The starting design, a 72-residue minibinder, sat against a halobacterial output domain-containing protein with its third strand paired to a target strand and its second helix lying along a target helix.

Target sequence: MDVTTLELRYDDERPASVALVDGLRTLEDPNAVVDELEFTLYDYVDPEALDALLADGSGDGDLVVSFSVDGYRVIMTNAGRVRIRTHE

Starting binder sequence: EIRIYHLKTKKEAKKAIEAAIKLKISRLKLIVPYPRKKGGSLSIEIEWLNGPISKKKLELAIKLFEKELPDN

Binder Glu45, Glu47 and Leu49 made backbone hydrogen bonds with target Ser66, Val64 and Asp62, while binder loop residues Tyr34, Arg36 and Leu42 gathered around target Tyr44. All structures and binding effects described here were computed rather than measured. Substitutions were made in the binder, and each design was compared with the template, the best design at that point.

The first design, Tyr34→Asn/Arg36→Phe, replaced two loop residues that rested on target Tyr44. Carrying these substitutions, the binder was predicted to bind worse than the template. No reliable pose emerged, so disrupted packing around that tyrosine remained only a possible cause.

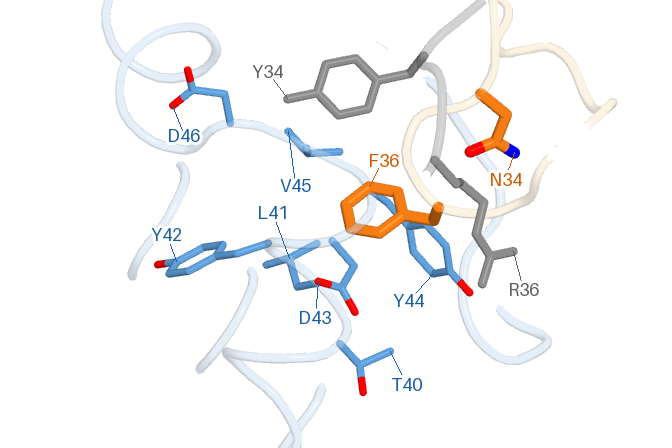
Tyr34→Asn/Arg36→Phe overlaid on the template pose near target Tyr44, with old side chains gray, new ones orange and target residues blue. The close-ups each come from a single predicted structure, whose polar contacts are dashed; some don't hold up in repeat predictions, and the text doesn't count them.

Ile46→Val shortened a strand residue that contacted target Leu53 and Val65. Per the model, it probably left recognition of the target intact. Valine kept only the Val65 contact, and binder Lys57 gained a hydrogen bond to the target Leu53 backbone. A smaller branched hydrophobe apparently sufficed.

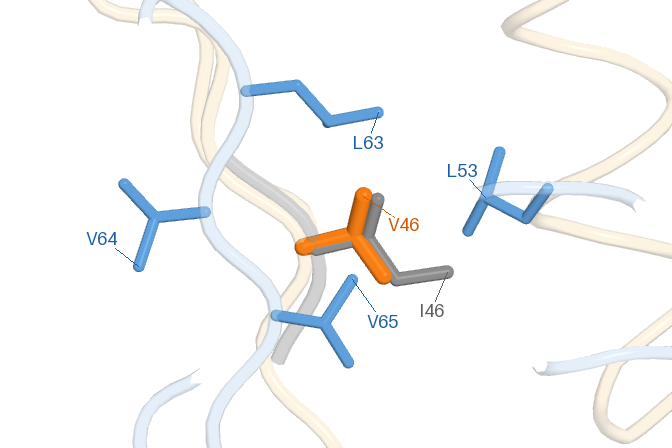
Ile46→Val beside target Leu53, Leu63 and Val65.

Glu47→Arg/Leu60→Val changed a strand residue paired with target Val64 and a helix residue lying against target Asp56. The predicted consequence was weakened binding. Arg47 only grazed target Asp62 and Val64, and Val60 met target Leu53. Binder Leu42, Glu45 and Ile46 also lost contacts, suggesting a loosened strand, though neither substitution was tested alone.

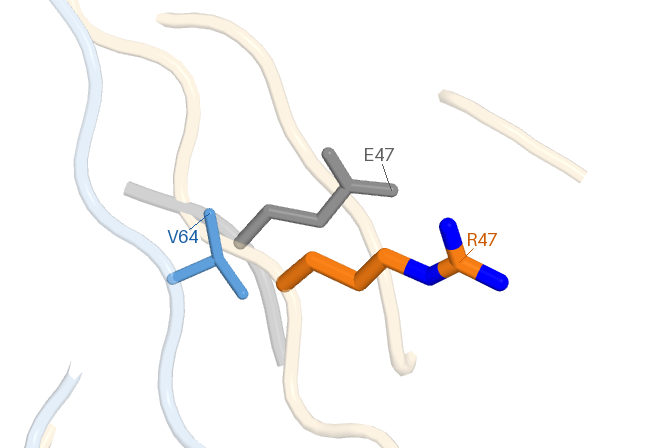
Glu47→Arg beside target Val64.

Arg36→Val replaced one of the side chains on target Tyr44. With it, the binder was expected to bind like the template. Val36 made no lasting contact, binder Ile44 gained packing on target Val45, and binder Leu49 left target Val64. The arginine therefore seemed dispensable.

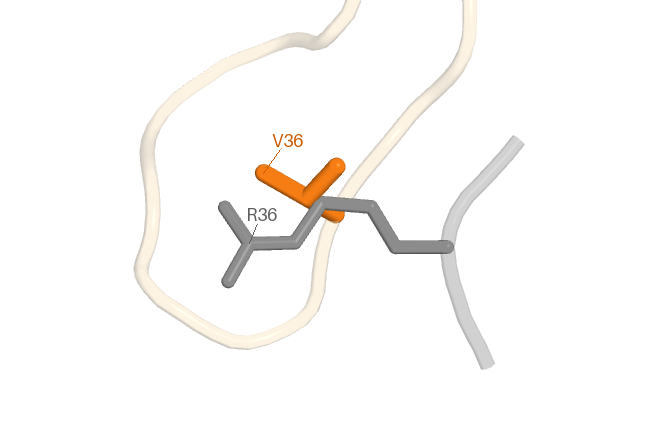
Arg36→Val, with the template overlaid on the new pose and no target residue close enough to draw.

Ile46→Glu/Leu64→Met altered the strand residue on target Leu53 and Val65 and a helix residue on target Ala49. Per the model, the pair probably impaired recognition severely. No dependable pose was obtained. Burying a carboxylate among hydrophobic side chains was a plausible cause, although the methionine may have contributed.

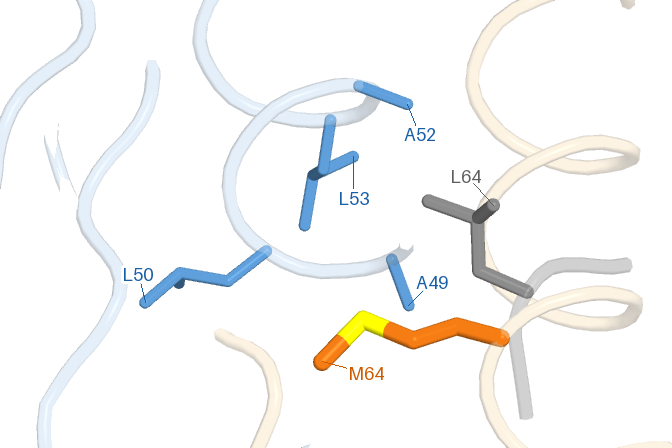
Leu64→Met overlaid on the template pose near target Ala49, Leu50 and Leu53.

Ile44→Thr/Trp48→Ile changed two strand residues, the first in glancing contact around target Val45 and Phe67, the second against target Leu63. The computed consequence was weakened binding. The variant could not be placed with confidence. Both new side chains offered less nonpolar surface, which may have mattered.

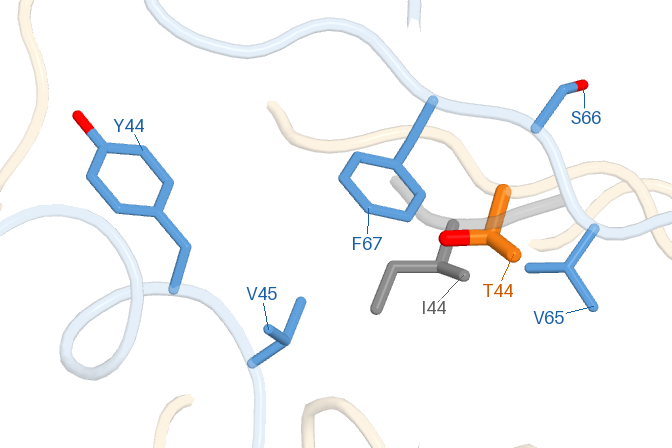
Ile44→Thr near target Val45, Val65 and Phe67.

Ile44→Glu put a charge at the same lightly engaged position. Carrying it, the binder was predicted to bind like the template. Glu44 lay against target Phe67, binder Phe65 reached target Val45 and Phe67, and binder Lys63 formed a salt bridge with target Asp46. These gains perhaps offset lost packing on target Tyr44 and a lost salt bridge to target Arg73.

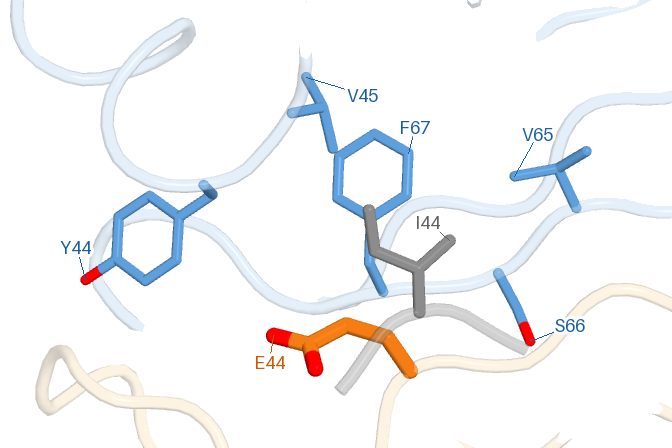
Ile44→Glu near target Tyr44, Val45 and Phe67.

Tyr34→Arg/Trp48→Leu replaced the aromatic residues on target Tyr44 and Leu63. Per the model, recognition probably remained intact. Arg34 merely brushed target Tyr44, whereas Leu48 contacted target Asp62 and Leu63, and binder Lys57 gained contacts with target Leu53 and Asp56. Neither binder ring appeared essential.

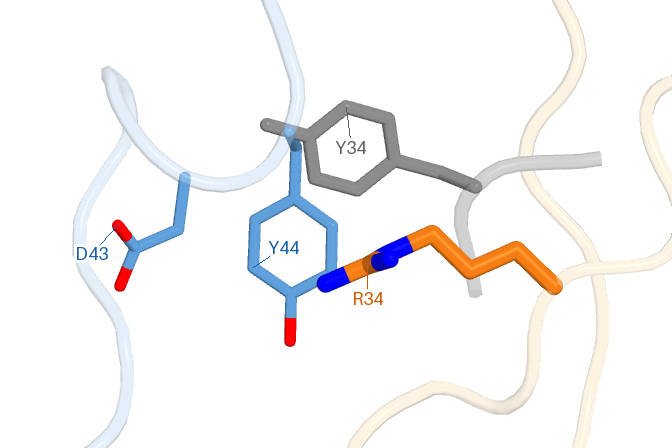
Tyr34→Arg near target Asp43 and Tyr44, with the template overlaid on the new pose.

Asn50→Glu changed a loop residue that scarcely reached target Asp62. The predicted consequence was preserved binding. Glu50 was equally peripheral, which presumably limited repulsion between the acids. The starting design remained the template.

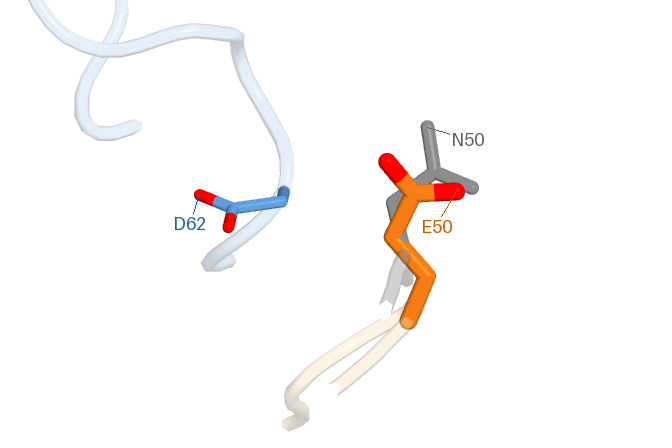
Asn50→Glu beside target Asp62.

Lys57→Ser/Glu68→Phe replaced two helix residues, one salt-bridged to target Asp62 and one without a stable partner. Carrying both, the binder was predicted to bind far better, and it became the template. Ser57 hydrogen-bonded to target Asp60, and Phe68 settled against target Tyr44. Binder Ser43 and Asn50 gained hydrogen bonds to target Ser68 and Asp62, respectively. Added aromatic packing and extra bonds at both ends of the strand could explain the gain, but the substitutions were not separated.

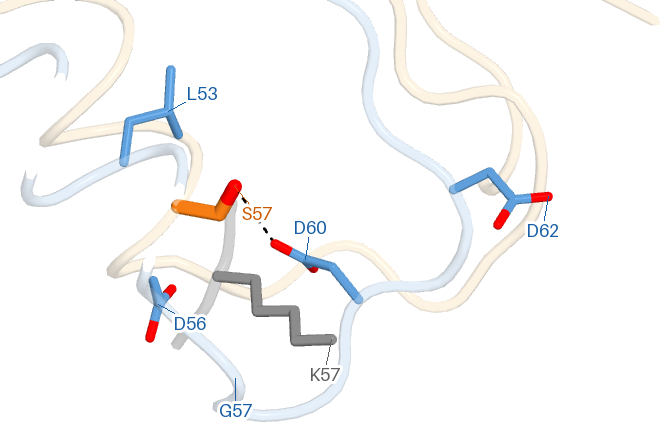
Lys57→Ser near target Asp56, Asp60 and Asp62.

Glu1→Ser/Ala19→Ile changed the N-terminus and a first-helix residue, neither in steady contact with the target. Per the model, the pair probably enhanced recognition, and it was carried forward. Neither new residue engaged the target, and binder Asn50 lost its hydrogen bonds to target Asp62, so the contacts did not explain the result.

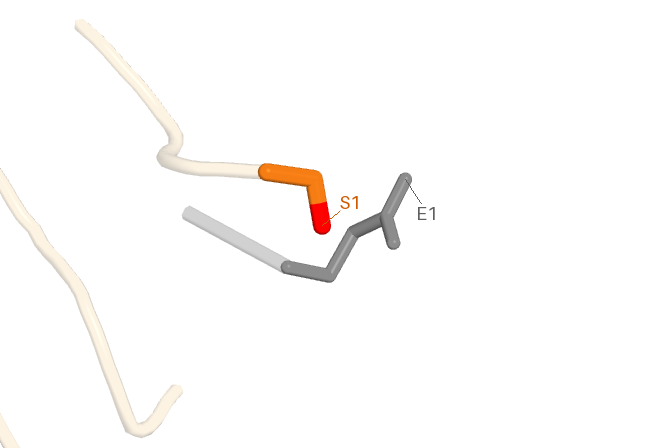
Glu1→Ser, with no target residue close enough to draw.

Ser43→Pro altered a loop residue whose backbone paired with target Ser68. The predicted consequence was strengthened binding, and this design became the template. The Pro43 backbone hydrogen-bonded to target Arg73, binder Leu42 bonded to target Ser68, and binder Lys38 reached target Asp43 and Tyr44. Proline restricts backbone motion and may have held the loop in a suitable shape.

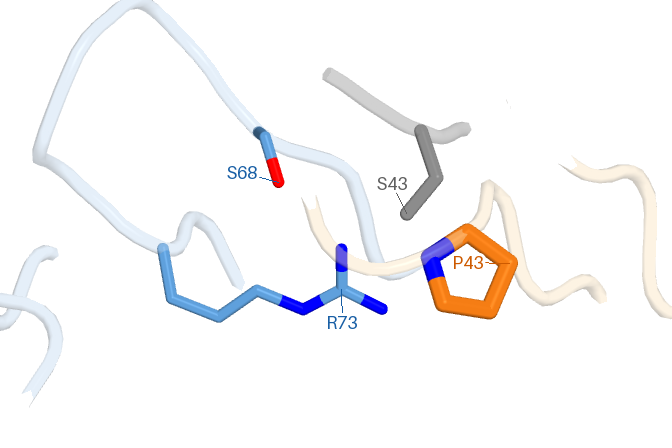
Ser43→Pro beside target Ser68 and Arg73.

Tyr34→Lys/Leu42→Pro replaced a tyrosine that packed against and hydrogen-bonded to target Tyr44, and a leucine whose backbone bonded to target Ser68 and Arg73. With this pair, the binder was expected to bind worse than the template. Lys34 had no stable partner, Pro42 only rested on target Ser68, and binder Lys38 left target Tyr44. Proline lacks an amide hydrogen and may have disrupted the loop's bonding, although either substitution could have contributed.

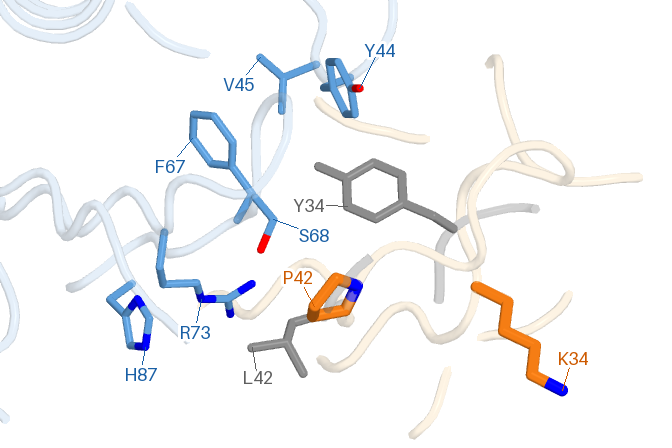
Tyr34→Lys/Leu42→Pro near target Tyr44, Ser68 and Arg73.

Asn50→Tyr/Pro52→Leu changed an asparagine that in this template again hydrogen-bonded to target Asp62, and a proline contacting target Asp60 and Gly61. Per the model, recognition was probably unaffected. Leu52 disengaged, and binder Ser54 and Ser57 lost their bonds to target Asp60. Possibly in compensation, Tyr50 lay across target Asp60 and Asp62 and bonded to the former's backbone.

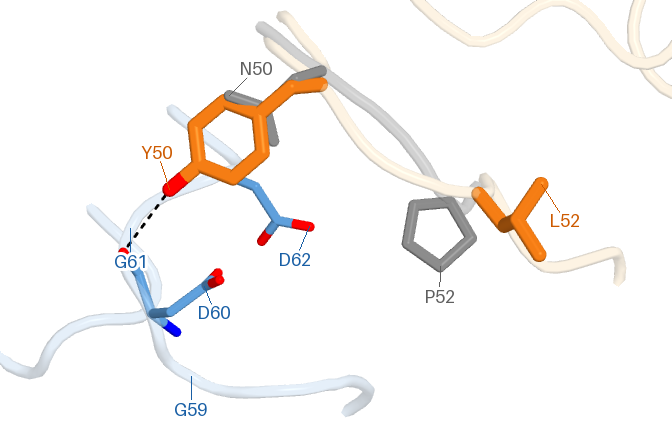
Asn50→Tyr/Pro52→Leu beside target Asp60, Gly61 and Asp62.

Ile46→Val/Lys67→Pro altered the strand residue on target Val65 and a helix residue bonded to the backbone of target Tyr42. The computed consequence was weakened binding. Val46 contacted target Leu53 and Val65, but Pro67 had no partner, and binder Tyr34 and Lys38 left target Tyr44. Because the valine had been tolerated in an earlier template, helix distortion by proline was the likelier cause.

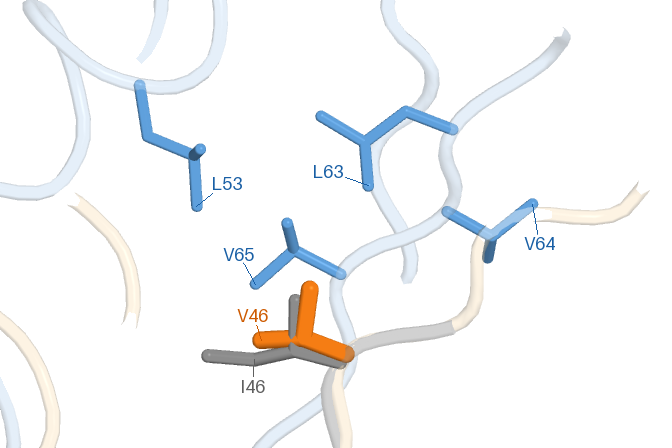
Ile46→Val near target Leu53, Val64 and Val65.

Tyr34→Pro/Lys56→Arg replaced the tyrosine on target Tyr44 and a helix lysine salt-bridged to target Asp56. Carrying both, the binder was predicted to bind like the template. Arg56 kept the salt bridge. Pro34 made no lasting contact, but neighboring binder Pro35 came to rest on target Tyr44, perhaps standing in for the lost ring.

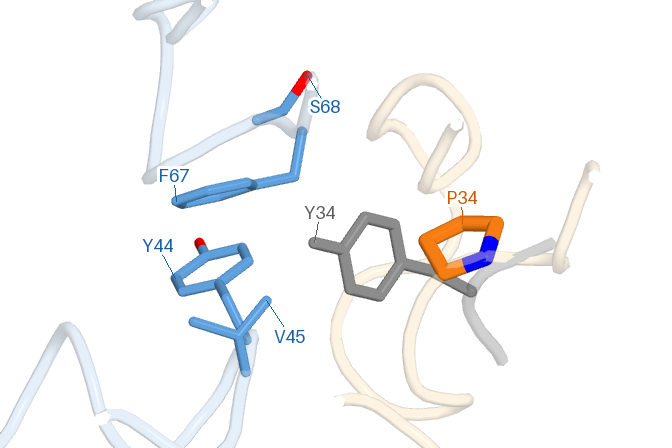
Tyr34→Pro near target Tyr44, Val45 and Phe67.

The best design overall carried Glu1→Ser/Ala19→Ile/Ser43→Pro/Lys57→Ser/Glu68→Phe. Its interface was modelled with confidence, and it was predicted to bind far better than the starting design.

Final binder sequence: SIRIYHLKTKKEAKKAIEIAIKLKISRLKLIVPYPRKKGGSLPIEIEWLNGPISKKSLELAIKLFEKFLPDN

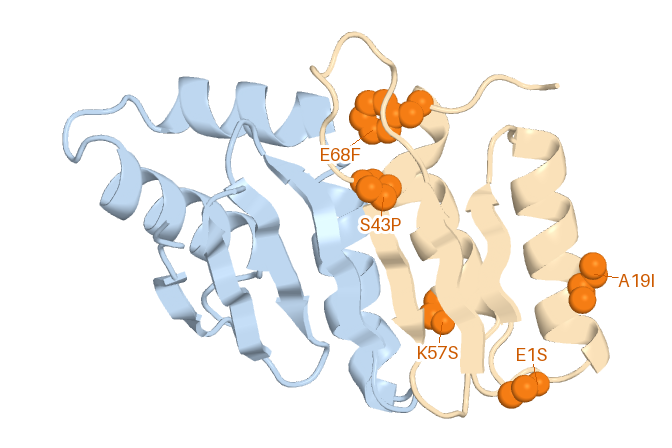
The final complex, with the target pale blue, the binder pale orange and side chains that differ from the start as orange spheres.

Overall, the predictions favored a binder whose residues 45, 47 and 49 paired through their backbones with target Ser66, Val64 and Asp62. Beside this pairing they favored hydrophobic side chains: Ile or Val at binder position 46 for target Val65, Trp or Leu at 48 for target Leu63, and leucines at 60 and 64 along the target helix. They also favored proline at binder position 43 and, as a pair, a small hydrogen-bonding residue at 57 for target Asp60 with an aromatic at 68 for target Tyr44. Either Lys or Arg at binder position 56 suited target Asp56, and binder Ser1 with Ile19 helped for no evident reason. Binder positions 34, 36, 44 and 50 each tolerated some change. Although inferred from paired substitutions, the features to avoid were an acid at binder position 46, proline at 42 or 67, and changes that loosened the strand pairing.